User: What is the target?

Reply: It is an RCK N-terminal domain-containing protein from Marinomonas, possibly just one domain of it.

User: Here are the target and the starting 79-residue minibinder.

Target: MVIQLIHFFRQLFRRKAVPKKVIFIGIDYLCFSLSKSLLDNNKYAEQPIEIIAFIDDEPWNNRTQVHGVTVFSPSEISALVLKHKIDLIIQIHGESISIAENIWVGILKTKASLVTLEQTQDLATIQNLVYQACANSNNTKSSN

Binder: MTVSERFERLIESGDDVFAEEIKEAIEAFLRSVRRNRAVPEPILRDARELLAALERGGPVDEREARRLLFRLYYVEQNQ

The predicted pose of the binder on its target:
């Protein structure tokens, strides 16, 4: 009975990986759709995603919400990464906002992985690339 | 049907979106704004421009129309 309980608890924990913490750069349609798809898939996925922040540069979008997640300005990205120990930053080229060079320098000094997706890719493809980036973030060490 | 529900339906419809449905949604949005809602002027300008283009019946850039519809939806969700 004790051994069976140990195996039962291992099975429960095996089905429930620790969520990867993610920041989305952009709140446009494709960013909105991808983030919704990832959140909807969390109950089925082996690797759930927790979205900590969205980033947008328009003043009227600051501190609004996407899927109940707060929108921050680009200057806040590095602090959010460090504070929340972000695993992955998601950018969709062509749909996401443009980030100033000095802000990129700060982002690249963090340990967060970056995935840059293309707006011409379909949603299923970019969703799979996000999960691949999550898996690679587990294996990425201080290889710089 | 609420303004937000109109936009959500249009955003999700893909190729089955009709110009009349877009016009009705933008008109409902603009009526909603007249009741003292704060909306950024660039968004109001773009909404009025698309409505005018649809009323003329000329060609409309579908990608830009969908981008605008999403921005209007976003405004509705964050009021």

Where do they meet?

Reply: The target's site comprises Tyr29, Phe32, Lys36 and Trp60 in helices, Thr64, Gln65 and Val66 in strands, and Ile27, Asp28, Glu95 and Gln119 in loops. The binder contacts it mainly through helix 4, with help from Ile11, Pro40 and Pro42. All structures and binding outcomes here are computed predictions, not assay results.

User: In binder helix 4, Phe70 rests on target Asp28, Tyr29 and Phe32, while Asn78 touches target Thr64 and hydrogen-bonds to the Gln65 backbone. Does the Phe70Trp, Asn78Ser variant lose affinity?

Reply: Yes, the predicted loss is large, and no reliable bound structure emerges. Tryptophan may crowd the site, and serine may be too short to reach the strand, but their effects cannot be separated.

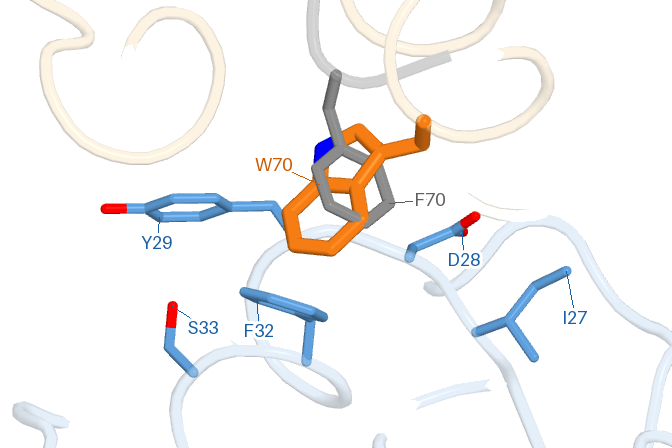
Phe70Trp near target Asp28, Tyr29 and Phe32, with the old side chain gray, the new one orange and target residues blue. Only one of the repeated predictions is pictured each time, with dashes for its possible hydrogen bonds; the text follows the consensus of the predictions, so the two can differ.

User: Binder Ile11, in helix 1, touches target Tyr29. Tyr74, in helix 4, contacts target Ile27, Thr64 and Val66, hydrogen-bonding to Thr64. Tell me whether Ile11Val with Tyr74Phe gains or loses affinity.

Reply: It loses a great deal of predicted affinity. The model cannot place this variant with confidence. One edit trims a hydrophobic contact and the other removes a hydrogen-bonding hydroxyl, so either could be responsible.

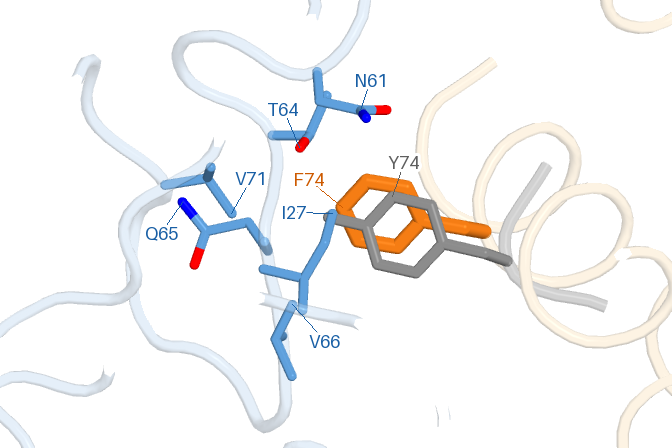
Tyr74Phe beside target Ile27, Thr64 and Val66.

User: Binder Phe7, in helix 1, has no consistent target contact. Evaluate Phe7Leu: better binder, worse binder, or equivalent?

Reply: A better binder in the prediction, and it becomes the baseline. Leucine makes no lasting contact either, so the interface offers no explanation. It may suit the binder's own helical packing.

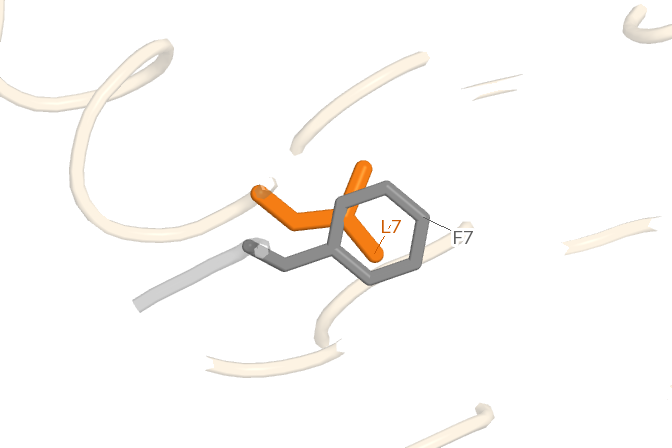
Phe7Leu, with no target residue close enough to draw.

User: Binder Phe70 lies against target Asp28, Tyr29 and Phe32. In your view, is Phe70Val a gain or a loss for binding?

Reply: A predicted gain, and the edit joins the baseline. Valine touches only target Tyr29, and the binder shifts. Its Ile11 reaches target Phe32, Glu12 meets target Lys36, and Arg66 hydrogen-bonds to target Tyr29, while Tyr74 lets go of target Thr64. A smaller side chain probably allows neighboring residues to settle against the target helix.

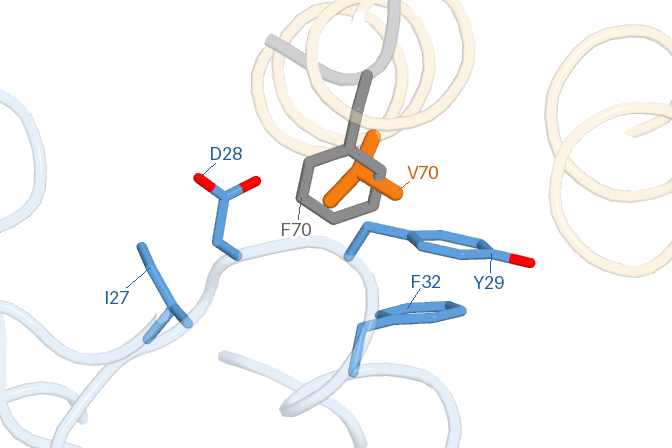
Phe70Val near target Asp28, Tyr29 and Phe32.

User: Binder Ser4, in helix 1, and Val17, in a loop, make no stable target contact. I'm curious whether Ser4Ala with Val17Leu holds the target more firmly than the baseline does.

Reply: Yes, more firmly as modelled, so both edits carry forward. Neither new residue engages the target, and a salt bridge from binder Arg71 to target Asp28 disappears. Contacts don't explain the gain, though alanine generally favors helices.

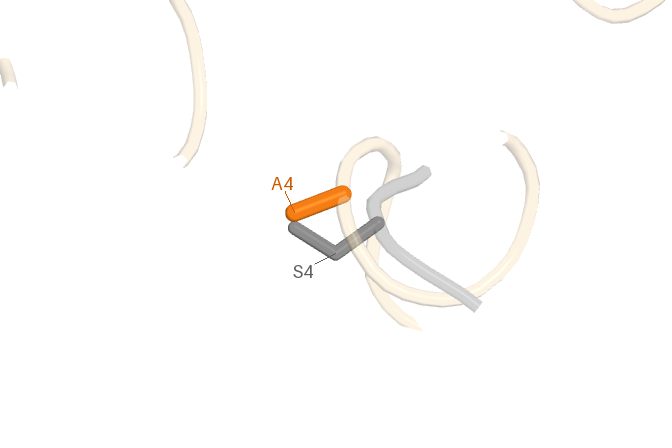
Ser4Ala, with no target residue within drawing range.

User: Binder Arg37, in a loop, and Glu62, in helix 4, also lack regular target contacts. Does the Arg37Pro, Glu62Gln variant lose affinity?

Reply: No, it gains predicted affinity and becomes the baseline. Both positions remain off the interface. Proline could stiffen the loop, and glutamine removes a negative charge from a helix that meets acidic target residues, but neither effect is isolated.

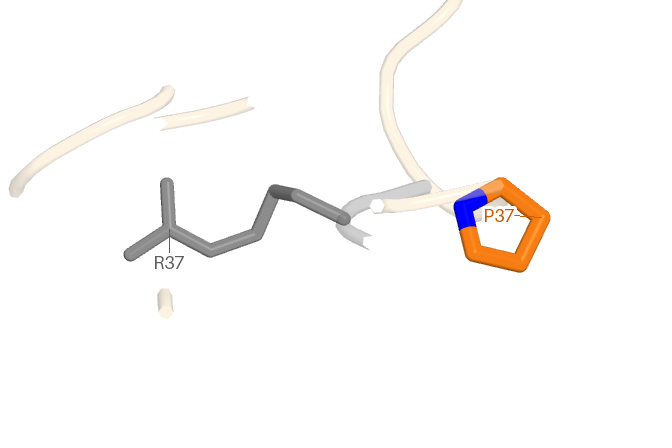
Arg37Pro, with the old binder laid onto the new pose and no target residue near enough to show.

User: In binder helix 3, Ile43 leans on target Trp60, while Glu49 has no steady partner on the target. Tell me whether Ile43Val with Glu49Asp gains or loses affinity.

Reply: It loses predicted affinity, so the baseline stays. Valine no longer holds contact with target Trp60, and aspartate adds none. Losing hydrophobic cover on that ring is a plausible cause, although both replacements are also poorer helix formers.

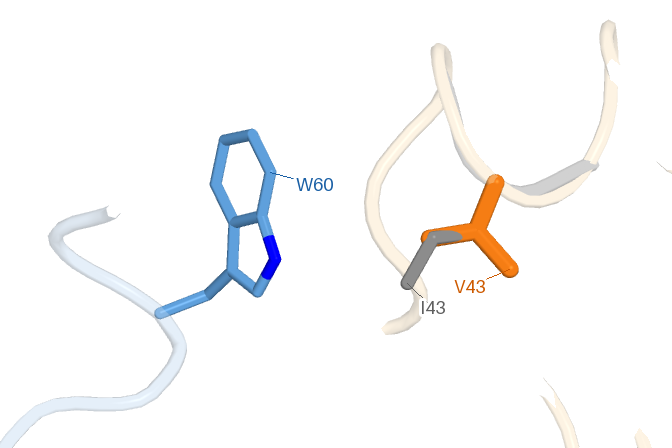
Ile43Val beside target Trp60.

User: In binder helix 4, Arg63 forms a salt bridge with target Glu95, and Arg66 lies against target Tyr29. Evaluate Arg63Met with Arg66Phe: better, worse, or equivalent?

Reply: A worse binder by prediction. Both new side chains touch target Tyr29, and binder Arg67 gains a hydrogen bond to target Gln119, but the salt bridge from position 63 is gone. Hydrophobic packing apparently does not make up for two positive charges near an acidic patch.

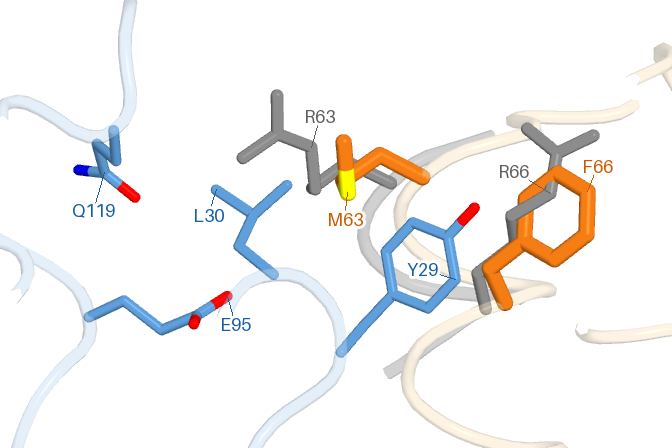
Arg63Met and Arg66Phe with target Tyr29, Leu30, Glu95 and Gln119.

User: Binder Glu12, in helix 1, only grazes target Phe32 and Lys36. Would you call Glu12Ile a gain or a loss?

Reply: Seemingly neither; the prediction is a wash, and the edit is not kept. Isoleucine rests against target Lys36. That packing may offset a lost charge attraction, or this peripheral position may simply matter little.

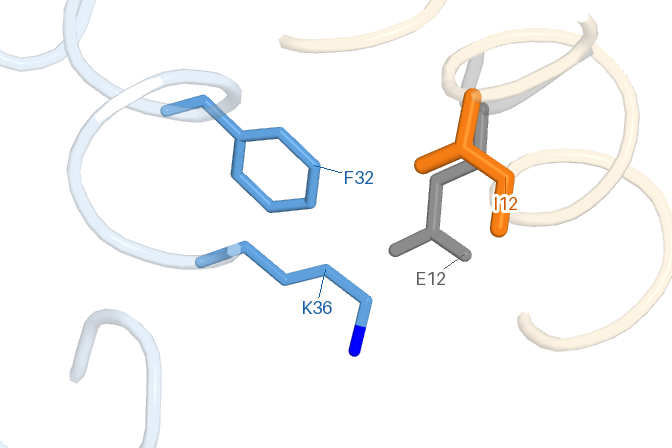
Glu12Ile near target Phe32 and Lys36.

User: Binder Arg66 touches target Tyr29. Binder Tyr74 now hydrogen-bonds to the target's Ile27 backbone and contacts its Ile27, Phe32 and Val66. Does Arg66His with Tyr74Lys hold the target more firmly than the baseline?

Reply: No, far less firmly in the prediction, which yields no dependable binding arrangement. Lysine would put a charge among hydrophobic side chains, and histidine lacks arginine's reach and reliable charge. Both may contribute.

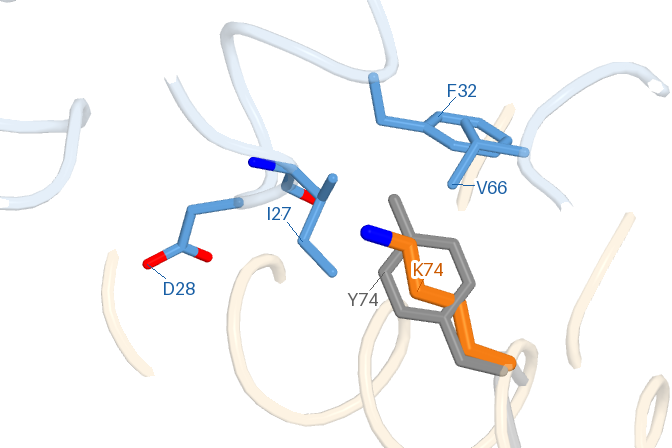
Tyr74Lys, laid onto the earlier design's pose, with target Ile27, Asp28, Phe32 and Val66.

User: Does Arg66Lys alone, at that same contact with target Tyr29, lose affinity?

Reply: Yes, predicted affinity falls. Lysine still touches target Tyr29, and the backbone of binder Ile11 gains a hydrogen bond to that tyrosine. Positive charge alone therefore seems insufficient. Arginine's flat guanidinium group may suit the aromatic ring better.

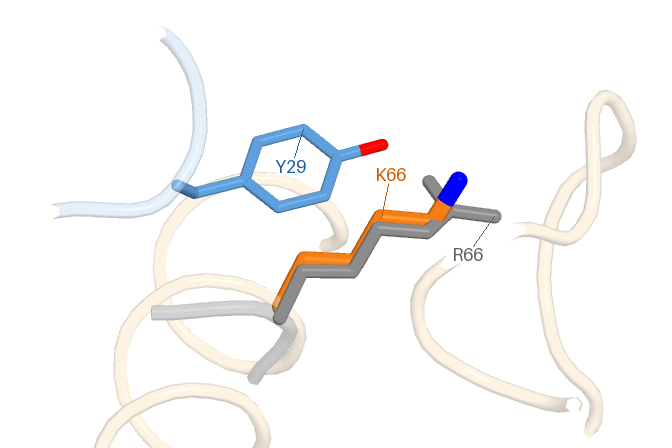
Arg66Lys beside target Tyr29.

User: Binder Glu8, in helix 1, just brushes target Lys36, and Arg66 sits on target Tyr29. Tell me whether Glu8Ala with Arg66Glu gains or loses affinity.

Reply: It loses heavily in the prediction. Alanine makes no lasting contact, while glutamate stays against target Tyr29. Binder Leu7 picks up target Tyr29 and Phe32, and Val70 picks up target Asp28, but binder Arg67 loses its salt bridge to target Glu95. Reversing a charge near the acidic patch is a likely culprit, though Glu8Ala may share the blame.

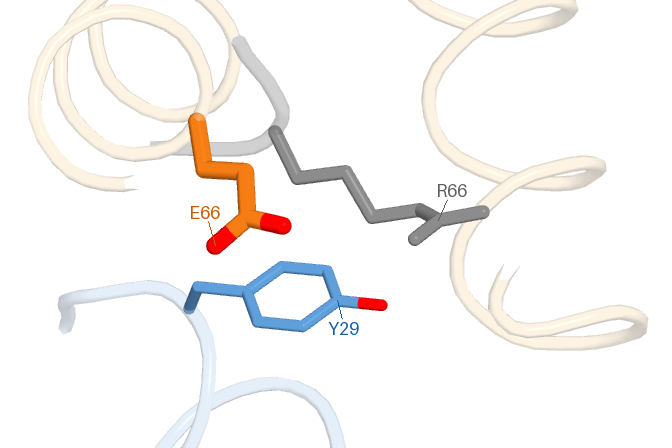
Arg66Glu beside target Tyr29.

User: Binder Glu12 skims target Phe32 and Lys36, and Tyr73, in helix 4, rests on target Phe32. Evaluate Glu12Asp with Tyr73Phe: better, worse, or equivalent?

Reply: A worse binder, as computed. Yet aspartate packs against target Lys36 and forms a salt bridge with it, and phenylalanine keeps the contact with target Phe32. The contacts leave the loss unexplained; aspartate's poor fit in helices or the missing hydroxyl could matter.

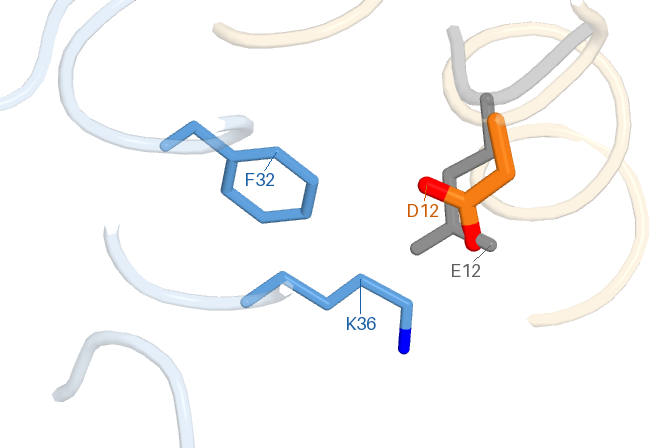
Glu12Asp near target Phe32 and Lys36.

User: Binder Arg63 pairs with target Glu95. Is Arg63Glu a gain or a loss, in your view?

Reply: A predicted loss. The salt bridge disappears, and the new glutamate finds no stable partner, probably repelled by target Glu95. This single edit supports the value of a positive charge here.

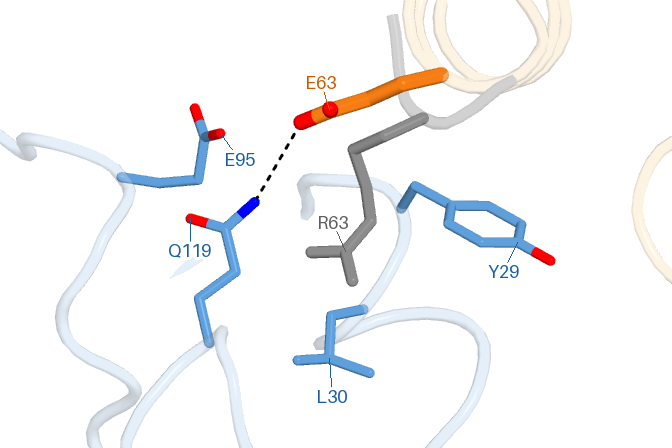
Arg63Glu with target Tyr29, Leu30, Glu95 and Gln119.

User: Binder Ile11 contacts target Tyr29 and Phe32, while Tyr74 sits among target Ile27, Phe32 and Val66, hydrogen-bonded to the Ile27 backbone. I'm curious whether Ile11Arg with Tyr74Phe binds more firmly than the baseline.

Reply: No, it is predicted to bind much less firmly, with no trustworthy docked structure. Arginine brings charge into a hydrophobic contact, and phenylalanine cannot make the hydrogen bond. Both Tyr74Phe variants also change Ile11, so the hydroxyl's own worth remains uncertain.

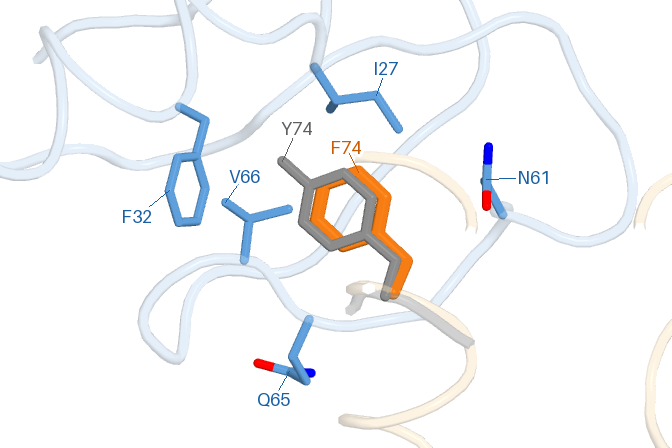
Tyr74Phe near target Ile27, Phe32 and Val66.

User: Binder Arg67, in helix 4, touches target Asp28 and forms salt bridges with it and Glu95. Tyr74 has the contacts just described. Does the Arg67Gly, Tyr74Asn variant lose affinity?

Reply: Yes, predicted affinity drops, and the baseline stands. Glycine makes no steady contact, and asparagine only grazes target Ile27, Phe32 and Val66. Lost salt bridges, thinner packing and a more flexible helix could all contribute.

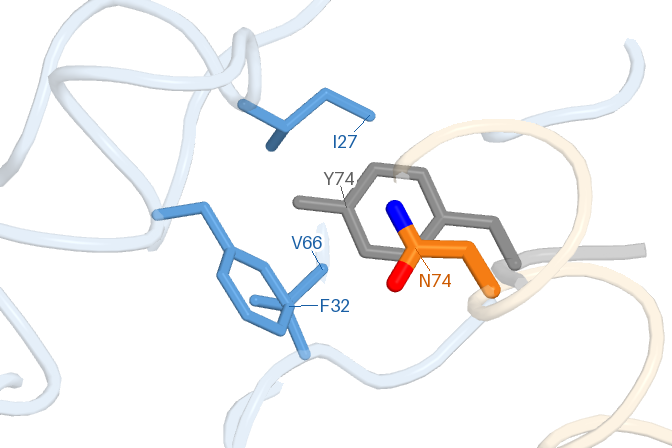
Tyr74Asn near target Ile27, Phe32 and Val66.

User: Which design is best overall?

Reply: The baseline carrying Ser4Ala, Phe7Leu, Val17Leu, Arg37Pro, Glu62Gln and Phe70Val. It is predicted to bind far better than the starting design, with a confidently modelled interface.

Its sequence: MTVAERLERLIESGDDLFAEEIKEAIEAFLRSVRRNPAVPEPILRDARELLAALERGGPVDQREARRLLVRLYYVEQNQ

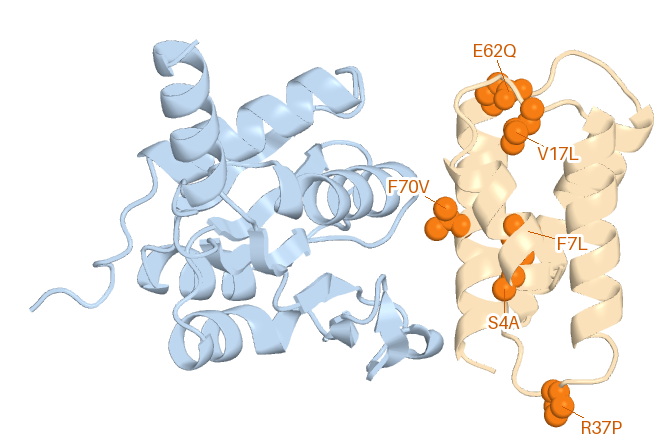
The final complex, with the target pale blue, the binder pale orange and side chains that differ from the start as orange spheres.

User: What does this target want from a binder?

Reply: The predictions favor hydrophobic packing flanked by arginines, mostly from helix 4. Binder Ile11 covers target Tyr29 and Phe32, a compact valine at 70 does better than phenylalanine against Tyr29, and Tyr73 meets Phe32. Binder Tyr74 offers a ring to target Ile27, Phe32 and Val66, plus a hydroxyl to the Ile27 backbone. Further out, binder Pro40 and Ile43 cover target Trp60, and Asn78 touches target Thr64.

Arginine is favored at binder position 63 for target Glu95, at 67 for target Asp28 and Glu95, and at 66 for target Tyr29, where even lysine falls short. The modest edits away from the interface are worth keeping, though contacts don't explain their predicted benefit.

The predictions argue against acidic residues at binder positions 63 and 66, extra bulk at 70, shortening Ile43, and replacing Ile11, Arg67 or Tyr74. Apart from position 63, those warnings come from paired edits, so the blame on any one residue is less certain.